# A nanobody against the protein component of ribonuclease P

The target was the protein component of ribonuclease P from Pseudomonadota, part of the enzyme that trims the 5′ leader from precursor tRNA.

Target sequence: MGSGSHATKITRSETFGGLLKTRPVAKTDRLMLHALFEDTPPQFGILIPKRLAKRAVDRNTLKRLIRHACQDALGNYQGKFLVRLSKPVCAVGHSDRAAWWTELQQLFNDLSRRVPSQH

Starting nanobody: DVQLVESGGGLVQPGGSLRLSCAASGFTSSIYAEGWFRQAPGKEREFIGGILIRSGKTYYAVSVKGRFTISRDNSKNTLYLQMNSLRPEDTAVYYCAASSKGLALDERYYDYWGQGTLVTVSS

The two are predicted to dock like this:
């Protein structure tokens, strides 16, 4: 059994409804992270409300960046995770990607500082 | 009927140690996690750490990591909190809690709570 796990995207929306109503475990200027630790491999969801990112191309760009960040960061955790956009964005162009990646690193650094993974 | 009863609180000097117990009764197979919380006067209830019952995997708040240890005796259905290197800021009422979902930092995920036990760290 592998100890380090690939974080996978959750396809079941009912899992995230309860998480949305809870206090985030980490946050940045524009992102929030919710978590429920369980005896399951890490699974994640991504919530980008249309009212906060109106163009589908921007939402899809953000989803790709968030997916990579979750896969990079969540392997030492177990349970269910939700990354949520919490502030409006106008556009997510090529020049914006480095700043978003930095903010995602800050989000997961905040998680690890507040709730360090165990060994 | 699930009940949680904390014990072991008291007065201790800074640098000292104290072990809290949480005896559980009436647990069903649907209880997946237990946690410790504390509430200092005038402050919000704070997650300290918790344990996933089946695996024994533990998580700790950074404020107590390295000083506090959570363990569980499954045969006695009892959760423990070993507190070492105690500081005055650890003074609080300590609560154990049980969850039918998972281990969360959010107290609203815990279905059952003990009455609390007071820990005072003072010279």
């Amino acid at each position: 059994m592998g100890s380090g796990s690939h974080a996978t995207k959750i396809t079941r929306s009912e899992t995230f409804g309860g998480l949305l109503k809870t206090r985030p475990v980490a946050k940045t200027d524009r992102l929030m992270l919710h978590a429920l630790f369980e005896d399951t491999p890490p699974q994640f969801g991504i919530l980008i409300p249309k009212r906060l990112a109106k163009r589908a191309v921007d939402r899809n760009t953000l989803k790709r960046l968030i997916r990579h960040a979750c896969q990079d960061a969540l392997g030492n955790y177990q349970g269910k995770f939700l990354v949520r956009l919490s502030k409006p964005v106008c556009a997510v162009g090529h020049s914006d990607r480095a700043a978003w990646w930095t903010e995602l690193q800050q989000l997961f650094n905040d998680l690890s500082r507040r709730v360090p993974s165990q060994h | 009927d699930v009940q949680l009863v904390e014990s072991g609180g008291g007065l201790v000097q800074p640098g000292g140690s104290l072990r809290l117990s949480c005896a559980a009764s009436g647990f069903t197979s649907s209880i997946y996690a237990e946690g410790w919380f504390r509430q200092a006067p005038g402050k919000e209830r704070e997650f300290i750490g918790g344990i996933l019952i089946r695996s024994g995997k533990t998580y700790y708040a950074v404020s107590v990591k390295g000083r506090f240890t959570i363990s569980r005796d499954n045969s006695k259905n009892t959760l423990y909190l070993q507190m070492n290197s105690l500081r005055p800021e650890d003074t609080a009422v300590y609560y154990c809690a049980a969850s039918s979902k998972g281990l969360a930092l959010d107290e609203r995920y815990y279905d059952y709570w003990g009455q609390g036990t007071l820990v005072t760290v003072s010279s």

The site centered on the target's strand residues A35, L36 and F37, followed by the acidic loop residues E38 and D39. Around them lay K21 to V25, a loop containing Q78, and the C-terminal stretch from R113 onward. The nanobody met this surface with CDR2, CDR3 and part of its framework.

Numbering runs sequentially along each chain and follows no antibody scheme. All mutations were in the binder. Every structure and outcome described here was computed rather than measured.

## 1. L103I/A104S

With L103I/A104S in CDR3, the modelled interaction got stronger, and the variant became the best design so far. Isoleucine, like leucine, rested against target F37 and shared a main-chain hydrogen bond with it. Serine brushed target A35 and L36, where alanine had grazed only L36. Nearby, binder D106 and E107 gained salt bridges to target R23. The loop may have settled differently, but this trial could not divide the credit between the mutations.

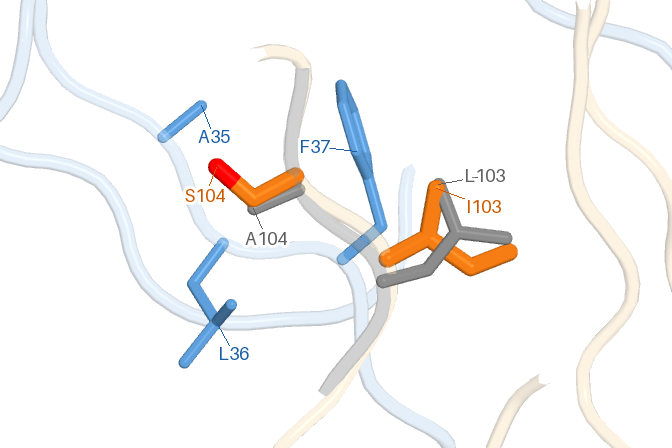
L103I/A104S beside target A35, L36 and F37, with old side chains in gray, new ones in orange and target residues in blue. Throughout, dashed lines are the polar contacts of just the one model drawn; the description keeps to bonds found in a majority of the models.

## 2. Y109V

Y109V, further along CDR3, came out ahead in the prediction and was carried forward. Tyrosine had hydrogen-bonded to the backbone of target G18 and leaned on T22 and L36, whereas valine only skimmed T22 and L36. Meanwhile, binder K101 came into contact with target L36, and binder Y60 with target Q118. Removing the ring perhaps allowed a closer fit elsewhere that outweighed the local loss.

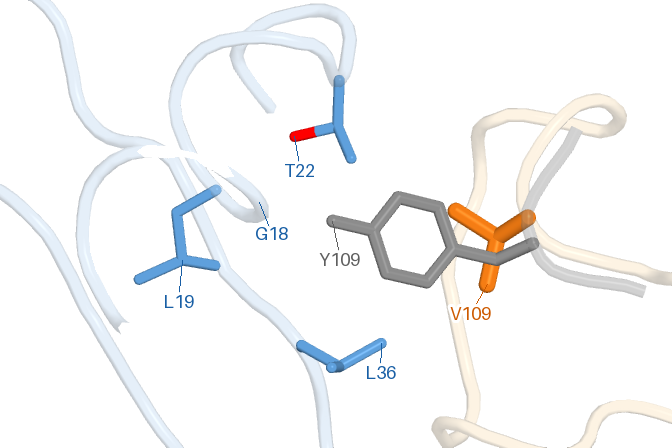
Y109V with target G18, L19, T22 and L36.

## 3. K101I

The CDR3 mutation K101I was computed to be unfavorable and was dropped. Either side chain lay against target L36, but binder Y60 lost its contact with target Q118. Lysine's flexible methylene chain can itself cover a nonpolar neighbor, and it may have fitted more easily than a branched side chain.

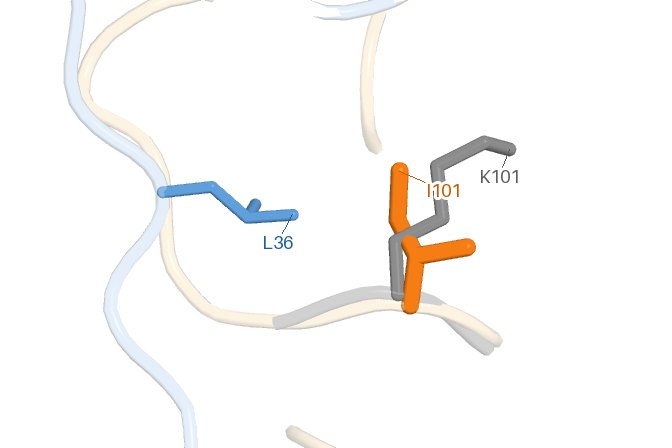
K101I next to target L36.

## 4. R54L/L105Q

Computed binding went down sharply with R54L/L105Q, in CDR2 and CDR3 respectively, and neither mutation was kept. Position 54 stayed in marginal contact with target D39. At 105, leucine's nonpolar contact with target V115 gave way to a hydrogen bond from the binder backbone to target R23. Binder T58 lost its hydrogen bonding to target Q118, although binder K57 gained a bond to the backbone of target N76. A polar amide in a hydrophobic spot was a plausible cause, but its effect was not isolated.

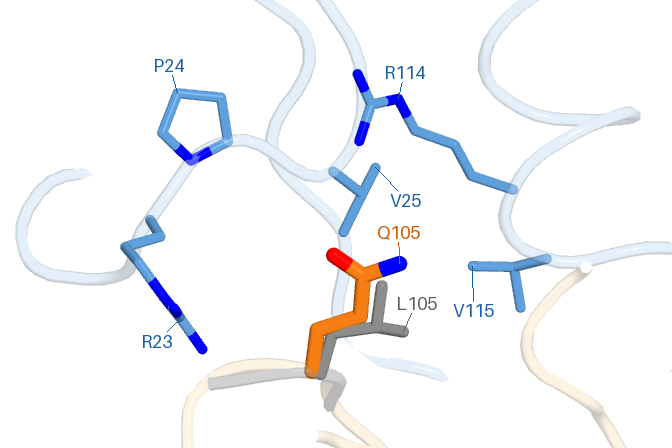
L105Q among target R23, V25, R114 and V115.

## 5. T58N

T58N in CDR2 left computed binding essentially unchanged, so threonine stayed. The side-chain hydrogen bond to target Q118 disappeared, while the bond from the binder backbone persisted. The hydroxyl's bond apparently contributed little, as is common where water can substitute for a polar partner.

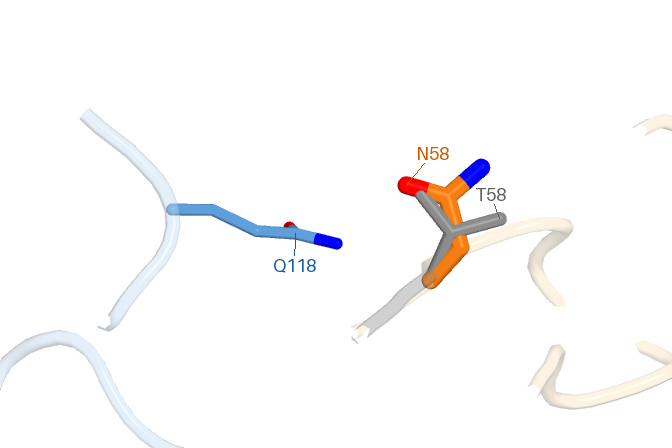
T58N beside target Q118.

## 6. S55R/S104N

The pair S55R/S104N, spanning CDR2 and CDR3, came out far behind the best design so far in the prediction. Binder S55 had hydrogen-bonded to target D39 through side chain and backbone. Arginine merely lay against D39, forming no salt bridge despite its opposite charge. Binder N104 gained a hydrogen bond to the backbone of target A35, while the backbone of binder T58 lost its bond to target Q118. Either the lost bonds or extra bulk at 104 could have been responsible.

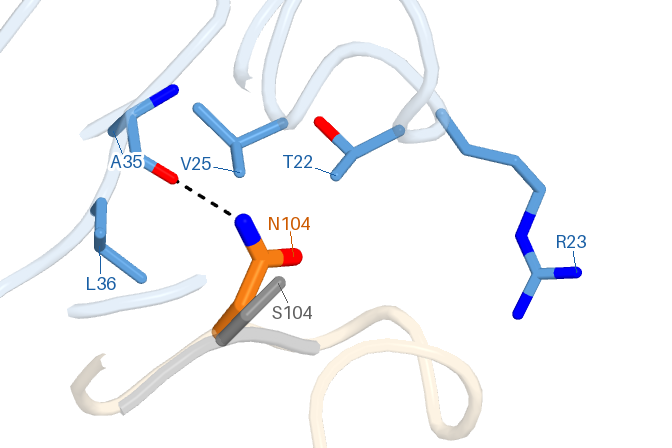
S104N with target T22, R23, V25, A35 and L36.

## 7. L52Y

With L52Y in CDR2, the modelled interaction got much weaker, and leucine was retained. It had nestled against target E38 and D39. The tyrosine variant could not be placed reliably, so its contacts were unknown, though the ring may have been too large for the space beside this loop.

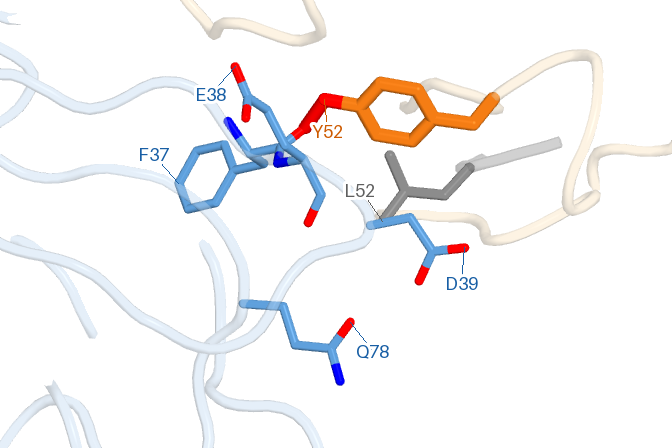
L52Y near target F37, E38, D39 and Q78.

## 8. G102V

G102V in CDR3 was computed to be strongly unfavorable and was set aside. Glycine had made only glancing contact with target L36, F37 and E38, and the valine variant gave no trustworthy arrangement of the complex. Glycine may have supplied clearance, or a backbone conformation, that let neighboring binder I103 pair with the target strand.

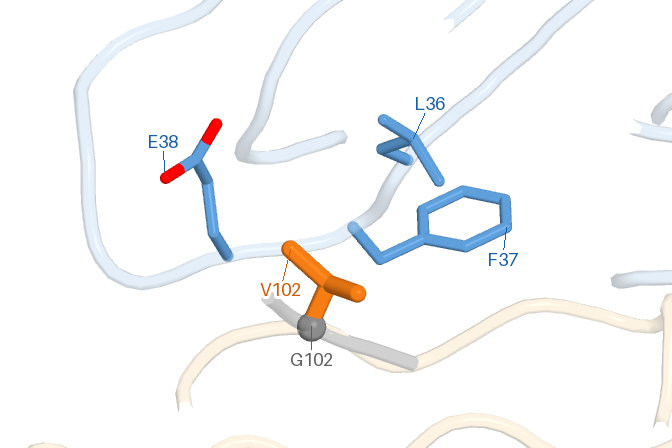
G102V alongside target L36, F37 and E38.

## 9. S104T/R108S

S104T/R108S, both in CDR3, sent computed binding far down, leaving the best design so far in place. Threonine added a hydrogen bond to the backbone of target A35 and closer contact with L36. Binder R108 had bonded to the backbone of target K21, despite sitting near the positive target R23, whereas serine made no lasting contact. Losing arginine's reach may have been costly, but crowding at 104 could not be excluded.

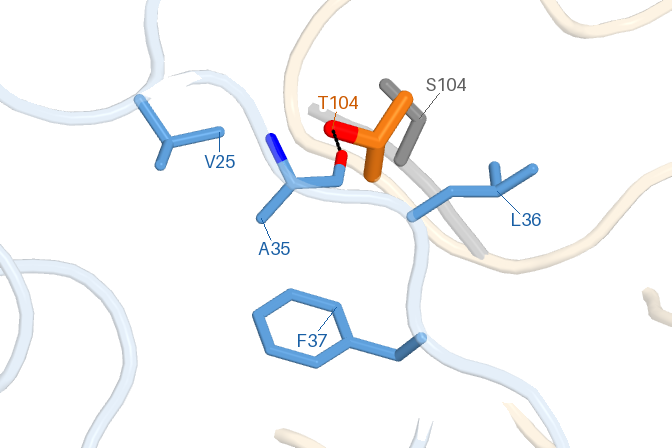
S104T with target V25, A35, L36 and F37.

## 10. I103L

I103L restored the starting residue in CDR3 and came out behind in the prediction, so isoleucine remained. The main-chain hydrogen bond and side-chain contact with target F37 survived. Elsewhere, binder K101 left target L36 and the backbone of binder T58 let go of target Q118, while binder K57 bonded to the backbone of target N76. This isolated one mutation from trial 1 and supported isoleucine in this background, possibly because β-branching favors an extended backbone.

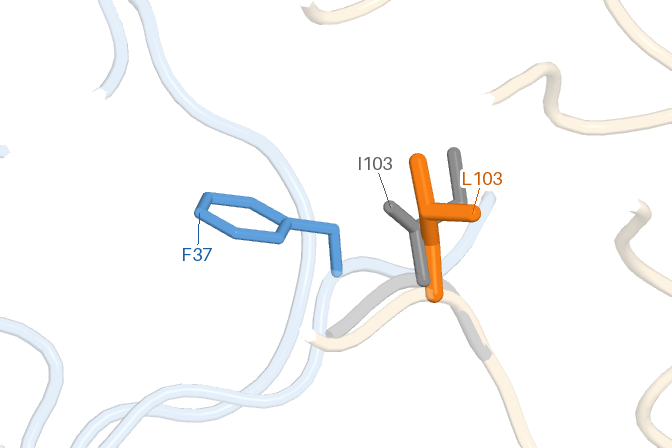
I103L against target F37.

## 11. L52R

The CDR2 mutation L52R made the modelled interaction far weaker and was discarded. Arginine might have seemed a natural partner for target E38 and D39, which leucine contacted, but no dependable placement emerged. Together with L52Y, this suggested that compact shape mattered more here than complementary charge.

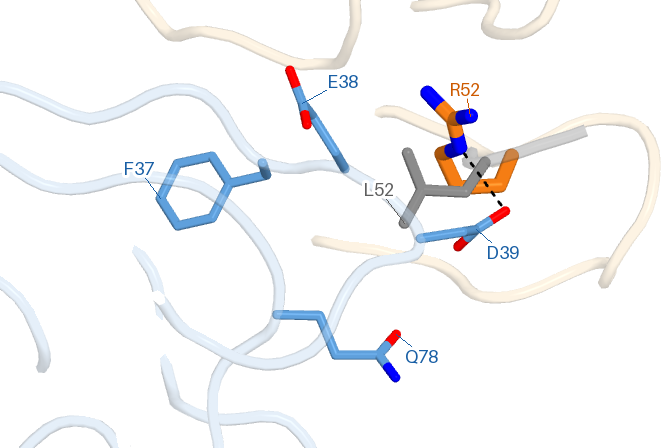
L52R near target F37, E38, D39 and Q78.

## 12. L105E

L105E in CDR3 was computed to be highly unfavorable and was not adopted. Glutamate formed a salt bridge with target R114, touched V25 and bonded through its backbone to R23, but leucine's contact with target V115 vanished. Binder Y59 also lost its contact with target Y77 and its hydrogen bond to the Q78 backbone, and binder T58 lost its backbone bond to target Q118. The ion pair apparently could not repay these losses and the cost of stripping water from a carboxylate.

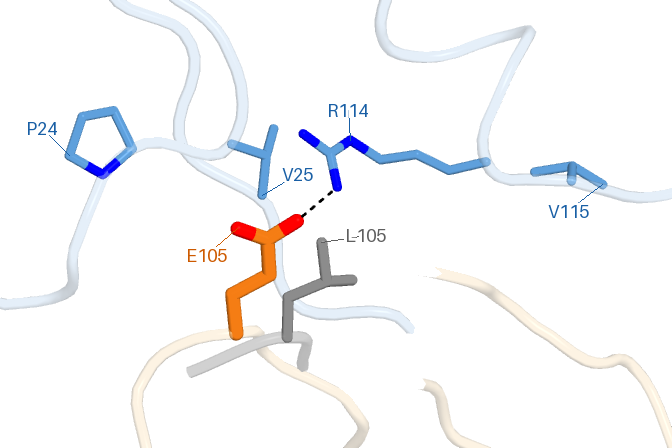
L105E among target P24, V25, R114 and V115.

## 13. G102Y

With G102Y in CDR3, computed binding went down steeply, and glycine stayed. The ring lay against target L36 and E38, which glycine had scarcely reached, and binder V109 also settled onto L36. However, binder K101 lost target L36 and binder Y59 lost target Y77. As with valine, a side chain here seemed to disturb the surrounding fit.

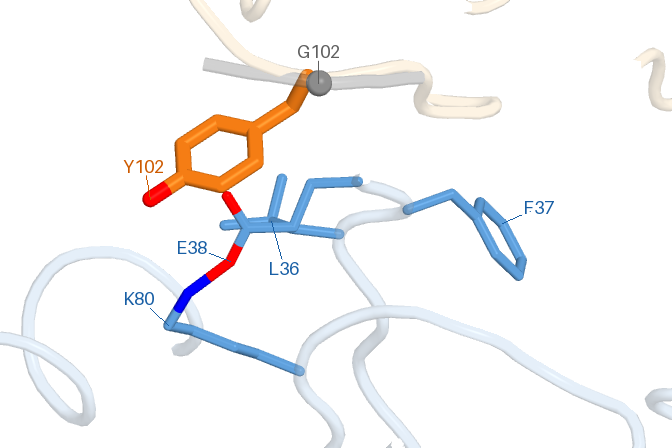
G102Y with target L36, F37, E38 and K80.

## 14. Y32K

Y32K in CDR1 was computed to be favorable, and the variant became the best design so far. Neither residue made a persistent target contact, and the backbone of binder T58 lost its bond to target Q118. The contacts did not explain the gain.

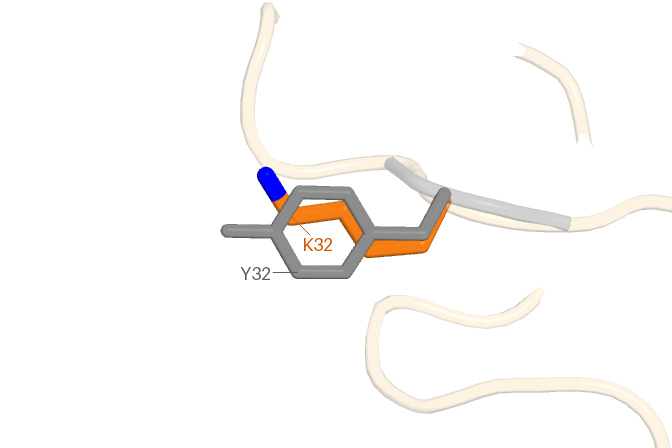
Y32K, with no target residue close enough to be drawn.

## 15. D106K

The CDR3 charge reversal D106K came out far behind in the prediction and was rejected. Aspartate had contacted target T22 and R23 and hydrogen-bonded to the R23 backbone, whereas lysine kept only T22. New hydrogen bonds from binder R54 to target D39 and from binder K57 to target N76 and S117 did not compensate, nor did the separation of binder R108 from target R23. Lysine cannot accept a hydrogen bond through its charged side chain, and this basic stretch probably repelled it.

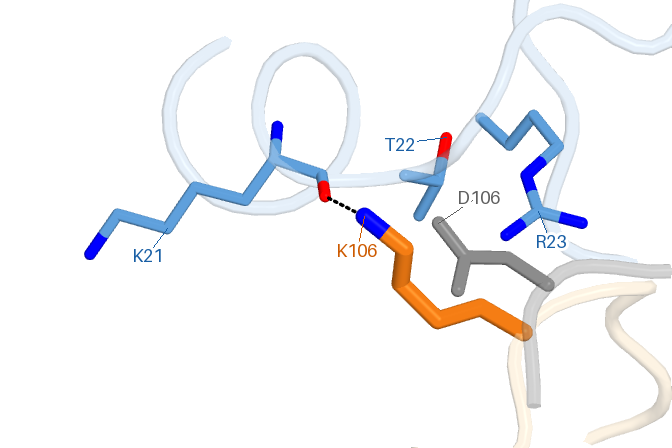
D106K beside target K21, T22 and R23.

## 16. L105Y

L105Y in CDR3 left the modelled interaction much weaker, so leucine was kept. In the best design so far it touched both target V25 and V115, but tyrosine reached only V25. Binder framework residue V62 lost its contact and main-chain hydrogen bond with target R114, and binder Y59 lost target Y77. The larger ring may have pushed the target's C-terminal stretch away.

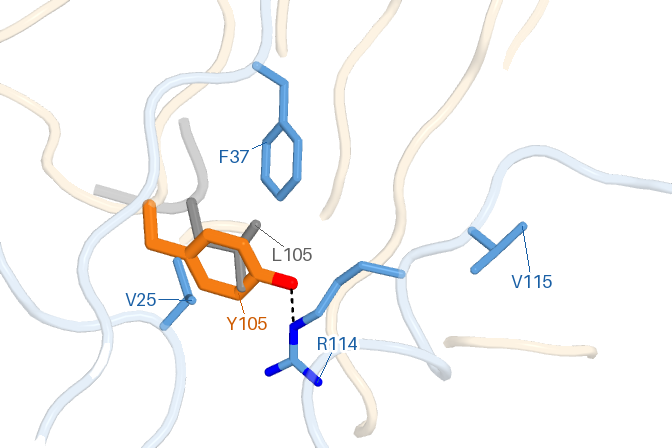
L105Y among target V25, F37, R114 and V115.

## 17. S55H

S55H in CDR2 came out about level in the prediction and was not carried forward. Histidine preserved a side-chain hydrogen bond to target D39, though the backbone bond was lost, and binder L52 gained contact with target F37. The position seemed to tolerate a larger residue that could still bond to D39.

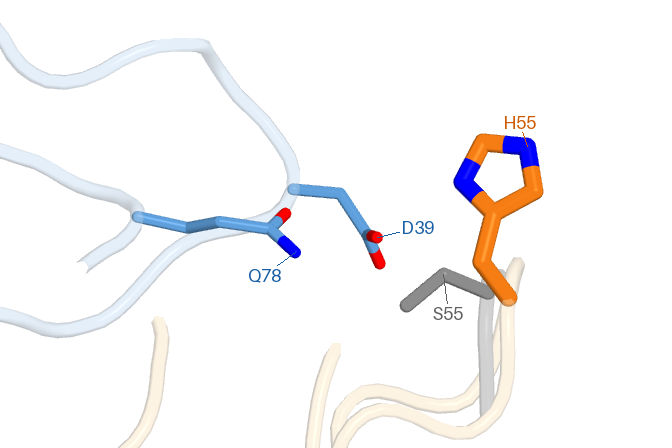
S55H with target D39 and Q78.

## The resulting design

The best design overall was that of trial 14. It carried Y32K/L103I/A104S/Y109V and came out far ahead of the start in the prediction, with a confidently modelled interface.

Final sequence: DVQLVESGGGLVQPGGSLRLSCAASGFTSSIKAEGWFRQAPGKEREFIGGILIRSGKTYYAVSVKGRFTISRDNSKNTLYLQMNSLRPEDTAVYYCAASSKGISLDERVYDYWGQGTLVTVSS

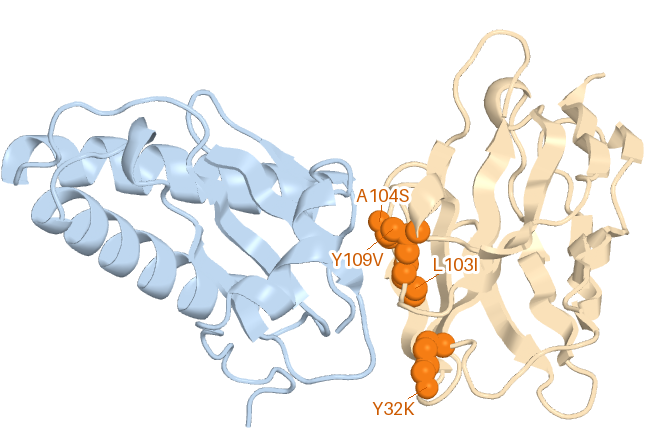
The whole final complex, with the target in pale blue, the binder in pale orange and side chains that differ from the start as orange spheres.

## What this target wants from a binder

The predictions favored a CDR3 fitted closely to the target strand, with flexible K101 over target L36, glycine at 102, and β-branched I103 paired with target F37. Binder 105 was best as leucine, bridging target V25 and V115. Acidic D106 and long R108 on the binder bonded to the backbones of target R23 and K21, and valine was preferred to tyrosine at 109. Support for binder S104 and R108 came only from paired mutations, and the preference for K32 remained unexplained.

In CDR2, the predictions favored compact L52 against the target's acidic loop and a hydrogen-bond donor at 55, serine or histidine, for target D39. Binder Y59 lay against target F37, Y77 and V115, while framework V62 and K65 engaged the target's C-terminal stretch, although these positions were never varied.

The predictions disfavored large residues at binder 52, added side chains at 102, polar, charged or aromatic replacements at 105, and positive charge at 106. A new hydrogen bond or salt bridge was no guarantee of stronger computed binding when the surrounding fit suffered.